This site asks two things of a binder at once. Its centre is greasy, a patch of aliphatic and aromatic side chains that rewards snug, nonpolar contact. Its rim is polar and carries several acids, which reward positive charge and hydrogen bonds but punish a buried polar group left without a partner. An antibody has to place each kind of side chain over the right part.

The target is a HigA-family antidote protein from Enterobacterales, the antitoxin half of a toxin-antitoxin pair.

Target sequence: MSTEKSEPTTVGEMLNEEFLIPLNISPNELAALMGTSHERIRLIIENGQRLTPEEAMLFSEIFSTDVLFWTRLQKIHDAWASK

Starting antibody, heavy-chain and light-chain variable domains: VH: QVQLVESGGGVVQPGRSLRLSCAASGFTFSDYNMHWVRQAPGKGLEWVALIWYDGSKKYYADSVKGRFTISRDNSKNTVYLQVNTLRAEDTALYYCARASPLGLLSLFGALDYWGQGTLVTVSS VL: QSVLTQPPSVSAAPGQMVTISCSGSSSNIGAFLVSWYQHLPGTAPKLLIYDNNKRPSGIPDRFSGSKSGTSVTLGITGLQTGDEADYYCGTTDLSRRSGVFGGGTKLTVL

Co-folded model of the target and the binder:
Amino acid sequence: MSTEKSEPTTVGEMLNEEFLIPLNISPNELAALMGTSHERIRLIIENGQRLTPEEAMLFSEIFSTDVLFWTRLQKIHDAWASK
Amino acid sequence: QVQLVESGGGVVQPGRSLRLSCAASGFTFSDYNMHWVRQAPGKGLEWVALIWYDGSKKYYADSVKGRFTISRDNSKNTVYLQVNTLRAEDTALYYCARASPLGLLSLFGALDYWGQGTLVTVSS
Amino acid sequence: QSVLTQPPSVSAAPGQMVTISCSGSSSNIGAFLVSWYQHLPGTAPKLLIYDNNKRPSGIPDRFSGSKSGTSVTLGITGLQTGDEADYYCGTTDLSRRSGVFGGGTKLTVL
Repeated sequence: MSTEKSEPTTVGEMLNEEFLIPLNISPNELAALMGTSHERIRLIIENGQRLTPEEAMLFSEIFSTDVLFWTRLQKIHDAWASK
Repeated sequence: QVQLVESGGGVVQPGRSLRLSCAASGFTFSDYNMHWVRQAPGKGLEWVALIWYDGSKKYYADSVKGRFTISRDNSKNTVYLQVNTLRAEDTALYYCARASPLGLLSLFGALDYWGQGTLVTVSS
Repeated sequence: QSVLTQPPSVSAAPGQMVTISCSGSSSNIGAFLVSWYQHLPGTAPKLLIYDNNKRPSGIPDRFSGSKSGTSVTLGITGLQTGDEADYYCGTTDLSRRSGVFGGGTKLTVL
């Protein structure tokens, strides 16, 4: 299938599969680092919910990614979803 | 002033072990993630290990996994590197370094202060 | 072989400008903030640039950093003999789950 027509990786999938699991960081530990609830992290990971701008900034700070890393992922998924 | 002082290096035979220490002062040690970085003679810098500010997570370069153990004692403001099953390629100057910003704000921050290093020589 | 690629050496005269490149991949420079370190042999390494292009307090503005895609560049203007050192880029590599450095660049001021 063409990647342009398939659902792109959600921010939650990227977070969980490429950051949390490999680094052995639980959703609870991430919630504590962010000052948010475990439930909010669950909604991002399991339900594919969008990050707020503040959350994208926190992810960039916590994981030392470029500030636009999480925003670009989200923008790609948003563009697909609007079709 | 921020100061990091490494110790515990020496000349050892292959297969032996050493414990390296890094004594920290001039900052709230328990707020910061700490790293070990080494430099073999005539070579560049090589990242070795990272420990979180509270000691709960530890990460290692593939070249040292299973042989090296990073640890910290926040009551003594000290980070350690247990270096086991030493090989000739482990010969290096071992630096300890502090990550910034605070560990609560970043898990992988830039290394803003470094010690002078402690030399490990693995020789027959 | 280092994960990040730097030229082994660069040189220029006092007062001139040099750039030092550092090439990586989408799993490191393409995703993560990059730092630069100055290492004068016999001394501790020193943080020169963090977050791709920011200077710590005490680092003069003749040192600059930039990122394009999977590469970063350190710029040094107004070269002084005291700038003669080894320079390293460093960042996180996602696929290795580790810190990584470039191989280092020796700057000679002629």

Residues are numbered sequentially along each chain, not by an antibody scheme. Everything here, structures and outcomes alike, was computed from predicted complexes; nothing was measured.

In the starting model, heavy-chain Trp52, Leu107 and Phe108 covered the greasy centre around target Ile25, Leu33, Ile62 and Phe63. Heavy-chain Lys57 paired with target Glu29. On the light chain, Phe32 and Leu94 lay against target Phe19, while Asn52 and Lys67 both engaged target Asp66.

**Round 1: heavy-chain Leu104Arg + light-chain Asn52Lys**

Heavy-chain Leu104Arg + light-chain Asn52Lys: a far worse binder, by prediction. Leu104, in CDR-H3, had only grazed target Leu33, while Asn52, in CDR-L2, hydrogen-bonded to target Asp66. With both substitutions the model gave no trustworthy placement, so there are no new contacts to compare. A charged arginine beside a leucine is a plausible problem, but the two changes came together and neither can be blamed alone. The starting design remained the running best.

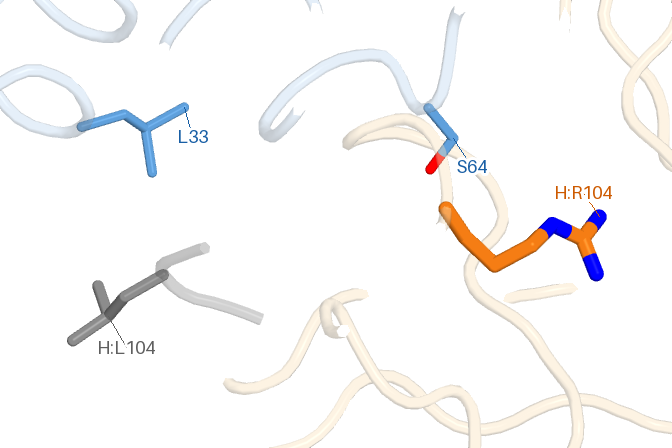
Heavy-chain Leu104Arg laid onto the earlier design's pose, near target Leu33 and Ser64, with the old side chain in gray, the new one in orange and the target's residues in blue. The close-ups each come from a single predicted structure, whose polar contacts are dashed; some don't hold up in repeat predictions, and the text doesn't count them.

**Round 2: light-chain Arg97His**

Substitution set light-chain Arg97His; standing against the running best: predicted to outperform it. Position 97 is in CDR-L3, where the arginine lay against target Pro22. The histidine touched the same proline, so the listed contacts don't account for the gain. One inference is that a compact aromatic ring suits an uncharged proline better than a long charged chain does. His97 was carried forward.

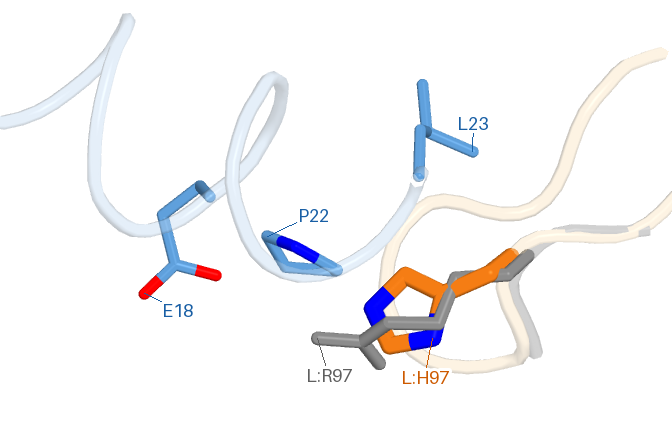
Light-chain Arg97His, with target Glu18, Pro22 and Leu23.

**Round 3: heavy-chain Leu104Ile + light-chain Leu33Arg**

Given heavy-chain Leu104Ile + light-chain Leu33Arg, the variant is expected to surpass the running best in binding the target. Light-chain Leu33, in CDR-L1, had a backbone-to-backbone hydrogen bond with target Ser64 and packed on Ser64 and Thr65. Arg33 kept all of that and added side-chain hydrogen bonds to Ser60 and to the backbone of Thr65. Heavy-chain Ile104 made no steady contact. The polar surroundings probably suit arginine better than leucine, though the pair was not separated. Both substitutions were carried forward.

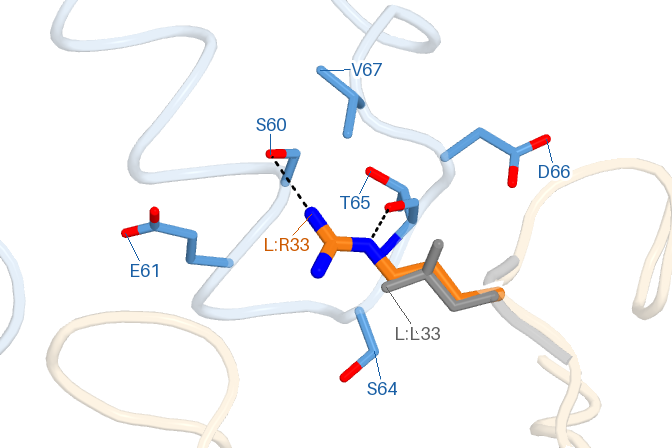
Light-chain Leu33Arg, with target Ser60, Glu61, Ser64, Thr65, Asp66 and Val67.

**Round 4: heavy-chain Trp52Leu + light-chain Arg33His + light-chain His97Arg**

Heavy-chain Trp52Leu + light-chain Arg33His + light-chain His97Arg: a far worse binder, by prediction. Trp52, in CDR-H2, had packed on target Ile25; Leu52 held no steady contact. His33 lost the hydrogen bond to Ser60 but kept those to Ser64 and to the backbone of Thr65, and it also packed on Asp66. Arg97 still lay on Pro22. Losing the large aromatic side chain over Ile25 may have hurt, but three changes are tangled here. None was kept.

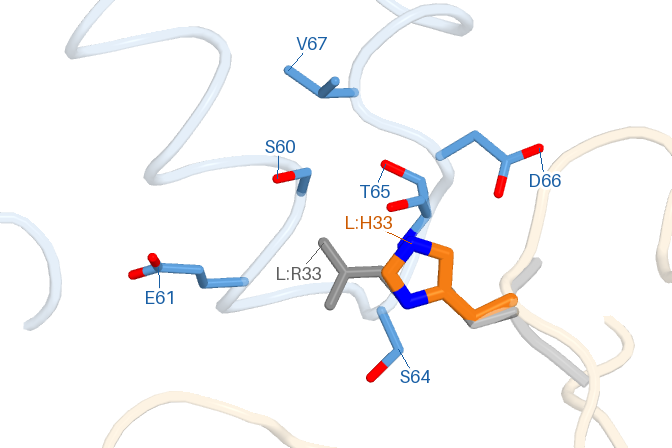
Light-chain Arg33His, with target Ser60, Glu61, Ser64, Thr65, Asp66 and Val67.

**Round 5: heavy-chain Tyr59Gln + heavy-chain Leu107Phe + light-chain Phe32Tyr**

Substitution set heavy-chain Tyr59Gln + heavy-chain Leu107Phe + light-chain Phe32Tyr; standing against the running best: predicted to underperform it by a wide margin. Tyr59, in CDR-H2, had packed on target Leu23 and hydrogen-bonded to its backbone; Gln59 reached only the backbone of Pro22. In CDR-H3, Leu107 had packed on Ile62, whereas Phe107 landed on Ile25. Tyr32 kept the contacts of Phe32 with Phe19 and Thr65. The whole pose shifted, perhaps because the bulkier Phe107 no longer fitted over Ile62, but the round can't assign the loss. The running best stood.

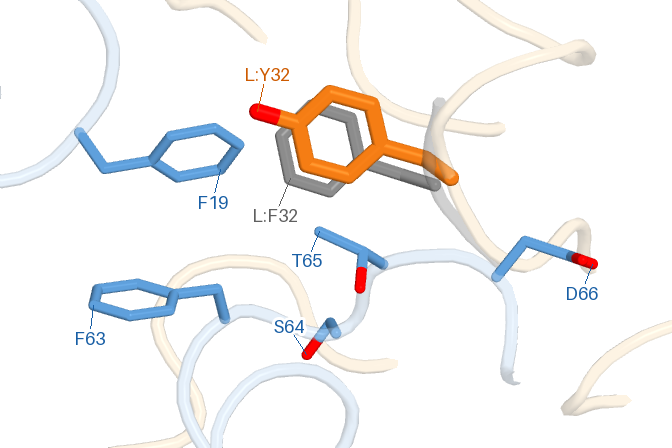
Light-chain Phe32Tyr, with target Phe19, Phe63, Ser64, Thr65 and Asp66.

**Round 6: light-chain His97Arg**

Given light-chain His97Arg, the variant is expected to fall far short of the running best in binding the target. This single change restored the starting residue in CDR-L3. Both side chains packed on target Pro22, but with Arg97 in place, light-chain Arg33 lost its hydrogen bond to Ser60. The proline offers arginine no charge to pair with, which may be part of the reason; the contacts alone seem too little to explain so large a drop. His97 stayed.

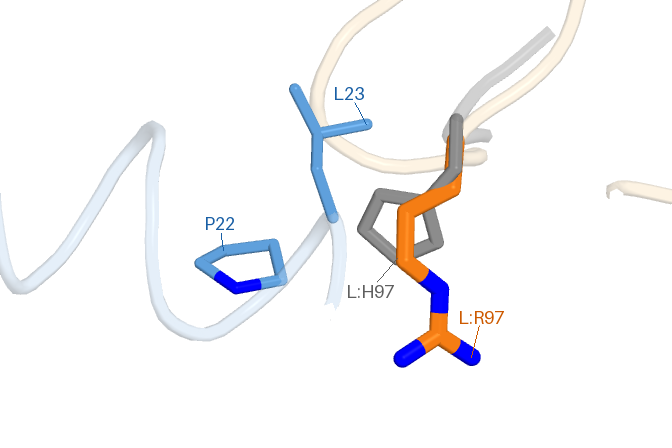
Light-chain His97Arg, with target Pro22 and Leu23.

**Round 7: light-chain Arg33Lys**

Light-chain Arg33Lys: no real change in predicted binding. Arg33 had hydrogen-bonded to target Ser60 and to the backbone of Thr65, and Lys33 lost both. It kept the backbone pairing with Ser64 and the packing on Ser64 and Thr65. A long, positively charged side chain may be most of what this spot near acidic residues needs. With no gain predicted, Arg33 was retained.

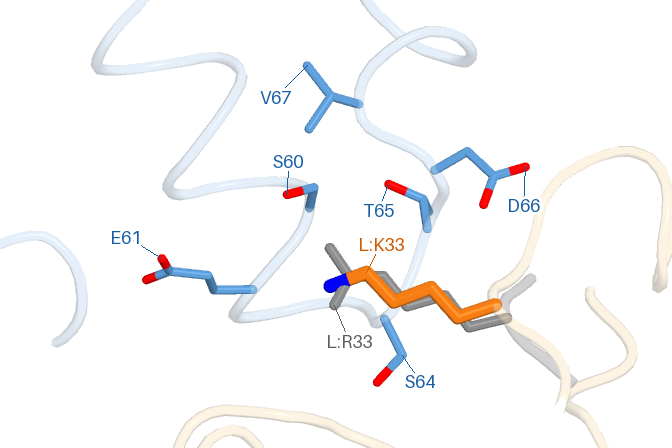
Light-chain Arg33Lys, with target Ser60, Glu61, Ser64, Thr65, Asp66 and Val67.

**Round 8: light-chain Arg33His + light-chain His97Arg**

Substitution set light-chain Arg33His + light-chain His97Arg; standing against the running best: predicted to underperform it by a wide margin. His33 gave up the hydrogen bond to target Ser60, kept those to Ser64 and to the backbone of Thr65, and added packing on Asp66. Arg97 gained a hydrogen bond to the backbone of Pro22 and touched Leu23, yet the set still fell. Round 6 showed that His97Arg alone was enough for a large predicted loss, so the part played by His33 is unknown. Neither was carried forward.

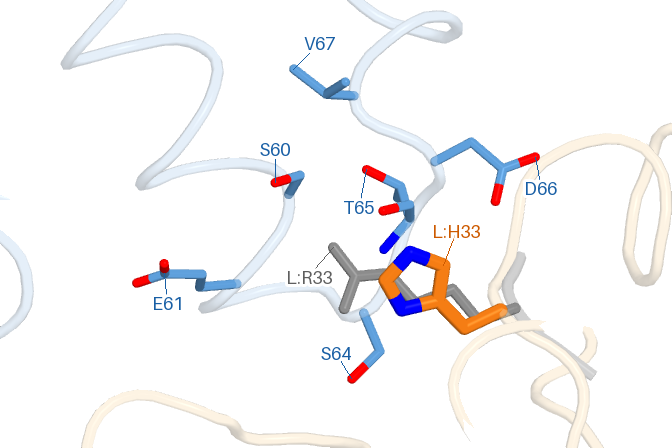
Light-chain Arg33His, with target Ser60, Glu61, Ser64, Thr65, Asp66 and Val67.

**Round 9: heavy-chain Gly103Tyr**

Given heavy-chain Gly103Tyr, the variant is expected to equal the running best, more or less, in binding the target. Gly103, in CDR-H3, had no steady contact. Tyr103 packed on target Glu61, and light-chain Arg33 gained a hydrogen bond to the backbone of Ser60. An aromatic ring against an acid brings no charge pairing, which may be why the extra contact counted for little. Gly103 stayed.

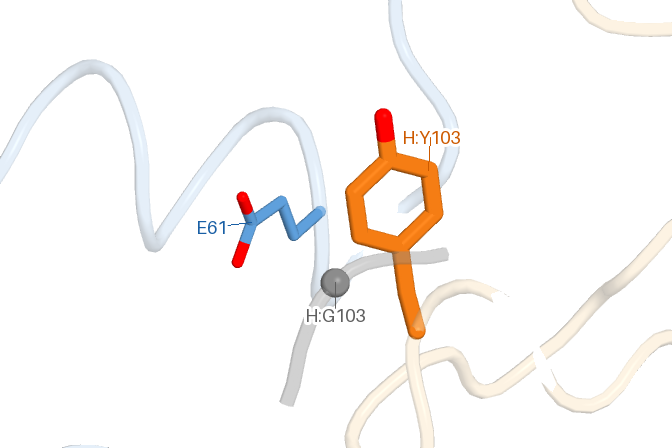
Heavy-chain Gly103Tyr, with target Glu61.

**Round 10: heavy-chain Trp52Leu + heavy-chain Lys57Arg + light-chain Phe32Lys**

Heavy-chain Trp52Leu + heavy-chain Lys57Arg + light-chain Phe32Lys: a far worse binder, by prediction. The running best had Trp52 on target Ile25, Lys57 in a salt bridge with Glu29 and hydrogen-bonded to the backbone of Asn24, and Phe32 on Phe19 and Thr65. The variant had no reliable pose, so its contacts can't be read. Lys57Arg at least preserves charge; putting a lysine against Phe19 looks the more suspect change, but that is only an inference. All three were dropped.

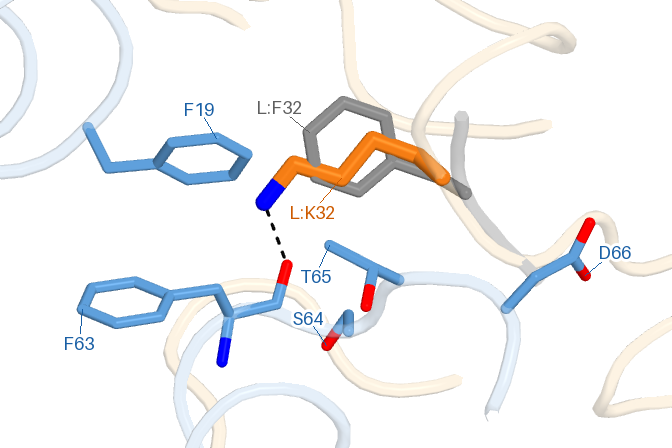
Light-chain Phe32Lys, with target Phe19, Phe63, Ser64, Thr65 and Asp66.

**Round 11: heavy-chain Leu107Trp + light-chain Gly30Glu + light-chain Arg33Ser**

Substitution set heavy-chain Leu107Trp + light-chain Gly30Glu + light-chain Arg33Ser; standing against the running best: predicted to underperform it by a wide margin. Trp107 left target Ile62 for Leu23 as the pose moved. Glu30, in CDR-L1, made only slight contact with Asp66 and Arg72. Ser33 kept its hydrogen bonds to Ser64 and to the backbone of Thr65 but lost the one to Ser60, and light-chain Asn52 lost its bond to Asp66. An added acid close to Asp66 is probably unwelcome, though no single change can be held responsible. The running best stood.

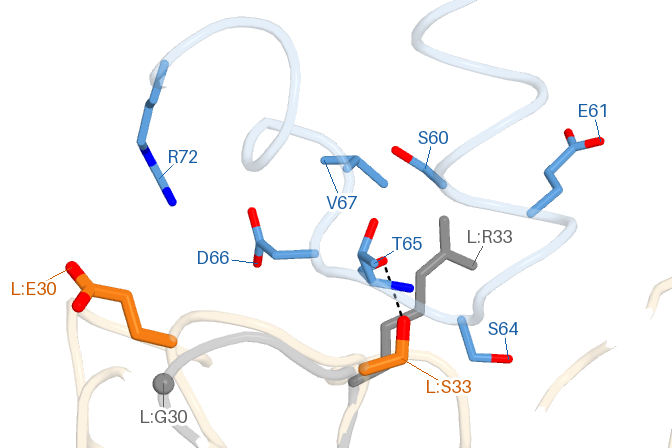
Light-chain Arg33Ser and Gly30Glu, with target Ser60, Glu61, Ser64, Thr65, Asp66, Val67 and Arg72.

**Round 12: heavy-chain Pro101Lys + heavy-chain Leu107Ile + heavy-chain Ala110Ser**

Given heavy-chain Pro101Lys + heavy-chain Leu107Ile + heavy-chain Ala110Ser, the variant is expected to surpass the running best in binding the target. All three are in CDR-H3. Pro101 had touched nothing steadily, while Lys101 formed a salt bridge with target Glu61. Leu107 had packed on Ile62 alone; Ile107 packed on Leu33, Ile62 and Phe63 and paired with the backbone of Ile62. Position 110 made no steady contact before or after. New charge pairing and wider greasy contact both fit the gain, but their shares are unknown. All three were carried forward.

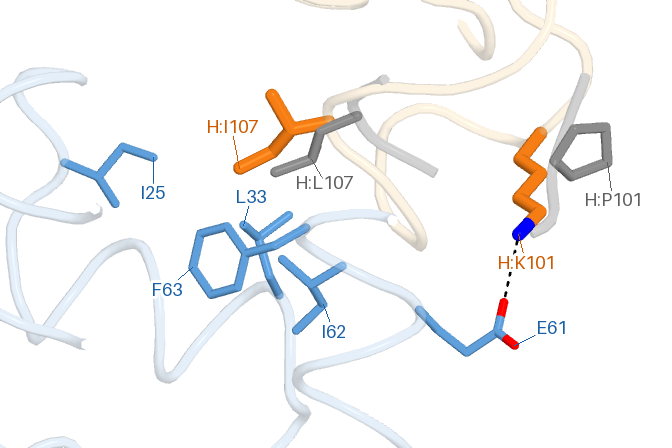
Heavy-chain Leu107Ile and Pro101Lys, with target Ile25, Leu33, Glu61, Ile62 and Phe63.

**Round 13: heavy-chain Lys57Met + light-chain Phe32Tyr + light-chain Arg33Gly**

Heavy-chain Lys57Met + light-chain Phe32Tyr + light-chain Arg33Gly: a far worse binder, by prediction. Lys57 had held target Glu29 and the backbone of Asn24. Arg33 by now had a salt bridge with Glu61 as well as its hydrogen bonds to Ser60, Ser64 and Thr65. The variant yielded no dependable pose. Removing two positive charges from an acidic rim is a likely contributor, but the set doesn't separate them. Nothing was kept.

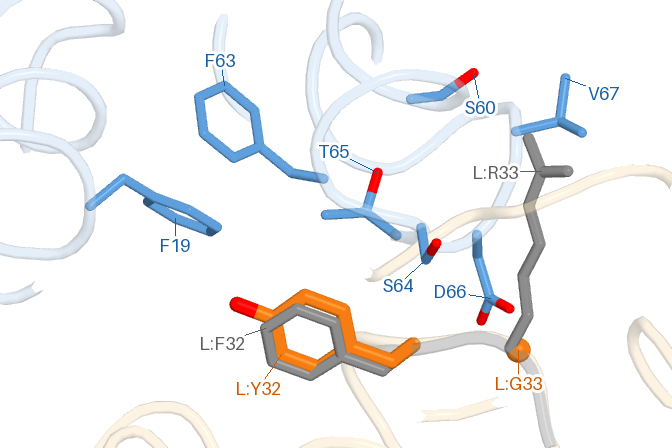
Light-chain Arg33Gly and Phe32Tyr laid onto the earlier design's pose, with target Phe19, Ser60, Phe63, Ser64, Thr65, Asp66 and Val67.

**Round 14: light-chain Ala31Gly**

Substitution set light-chain Ala31Gly; standing against the running best: predicted to roughly match it. Ala31, in CDR-L1, had paired backbone-to-backbone with target Asp66 and packed on Phe69. Gly31 kept the pairing and lost the packing. Heavy-chain Phe108 also lost its contacts with Phe63 and Ser64, and light-chain Arg33 lost its bond to the backbone of Ser60. A methyl group is a small thing to lose, but the contacts don't explain why the other losses cost so little. Ala31 stayed.

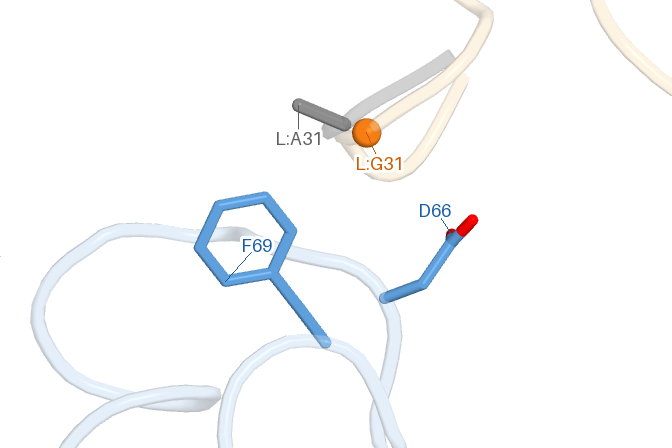
Light-chain Ala31Gly, with target Asp66 and Phe69.

**Round 15: heavy-chain Lys57Val**

Given heavy-chain Lys57Val, the variant is expected to fall far short of the running best in binding the target. Lys57, in CDR-H2, had made a salt bridge with target Glu29 and a hydrogen bond to the backbone of Asn24. With Val57 there was no credible pose. Valine can make neither interaction, which probably leaves Glu29 without a partner. Because this was a single change, the predicted loss belongs to position 57. Lys57 stayed.

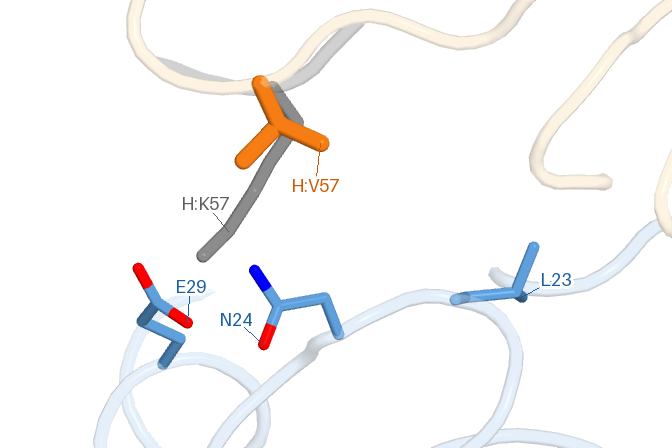
Heavy-chain Lys57Val laid onto the earlier design's pose, with target Leu23, Asn24 and Glu29.

**Round 16: light-chain Arg33Asn**

Light-chain Arg33Asn: a worse binder, by prediction. Asn33 kept the backbone pairing with target Ser64 and a hydrogen bond to the backbone of Thr65. It lost the salt bridge with Glu61, the hydrogen bonds to Ser60 and the packing on Ser64 and Thr65. Nearby, light-chain Asn52 and Lys67 also lost contacts with Asp66. A short, neutral side chain probably can't replace a long, charged one here. Arg33 stayed.

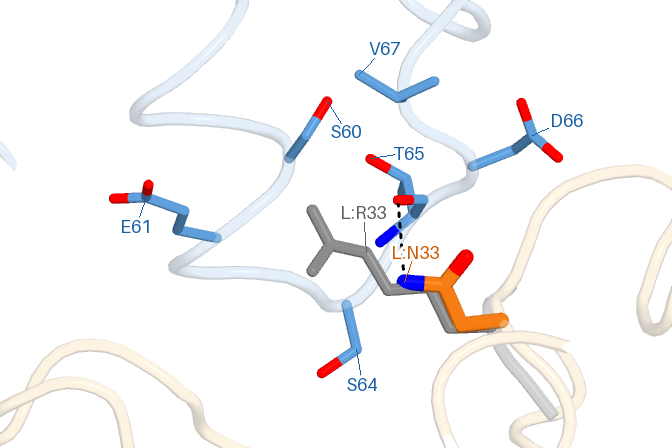
Light-chain Arg33Asn, with target Ser60, Glu61, Ser64, Thr65, Asp66 and Val67.

**What this target wants from a binder**

The overall best was the design from Round 12, predicted to be far better than the start. It carries heavy-chain Pro101Lys, Leu104Ile, Leu107Ile and Ala110Ser, and light-chain Leu33Arg and Arg97His.

Final design: VH: QVQLVESGGGVVQPGRSLRLSCAASGFTFSDYNMHWVRQAPGKGLEWVALIWYDGSKKYYADSVKGRFTISRDNSKNTVYLQVNTLRAEDTALYYCARASKLGILSIFGSLDYWGQGTLVTVSS VL: QSVLTQPPSVSAAPGQMVTISCSGSSSNIGAFRVSWYQHLPGTAPKLLIYDNNKRPSGIPDRFSGSKSGTSVTLGITGLQTGDEADYYCGTTDLSRHSGVFGGGTKLTVL

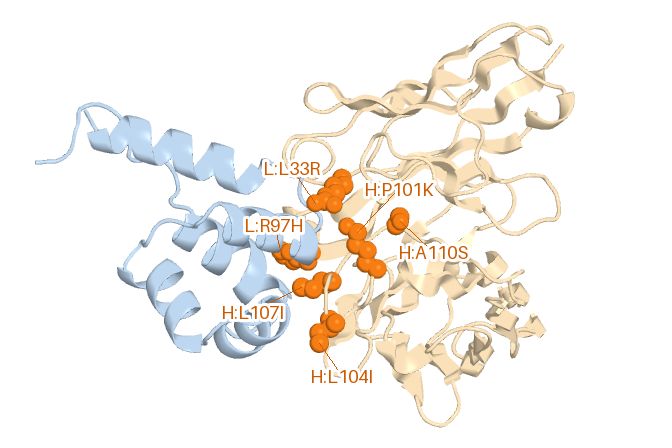
The whole final complex, target in pale blue and binder in pale orange, with the side chains that differ from the start shown as orange spheres.

The predictions favor matching charge to the acidic rim. The clearest case is heavy-chain Lys57 opposite target Glu29, where valine alone brought a large predicted loss; arginine there was tried only within a failed set. Light-chain position 33 favors a long, positive side chain near Ser60 and Glu61: lysine was about as good as arginine, and asparagine was worse. Heavy-chain Lys101 facing Glu61 looks helpful, but it arrived with two other changes.

Over the greasy centre, heavy-chain position 107 seems to favor a branched aliphatic side chain against Leu33, Ile62 and Phe63. Phenylalanine and tryptophan there appeared only in sets that shifted the pose, so the warning against large aromatics is tentative. Keeping heavy-chain Trp52 on Ile25, Tyr59 on Leu23 and light-chain Phe32 on Phe19 is prudent for the same reason: their replacements fared badly, but never alone.

Beside Pro22, light-chain position 97 favors histidine, and arginine is best avoided even when it gains contacts. That is the wider lesson: in these predictions, a longer list of contacts did not reliably mean a better binder.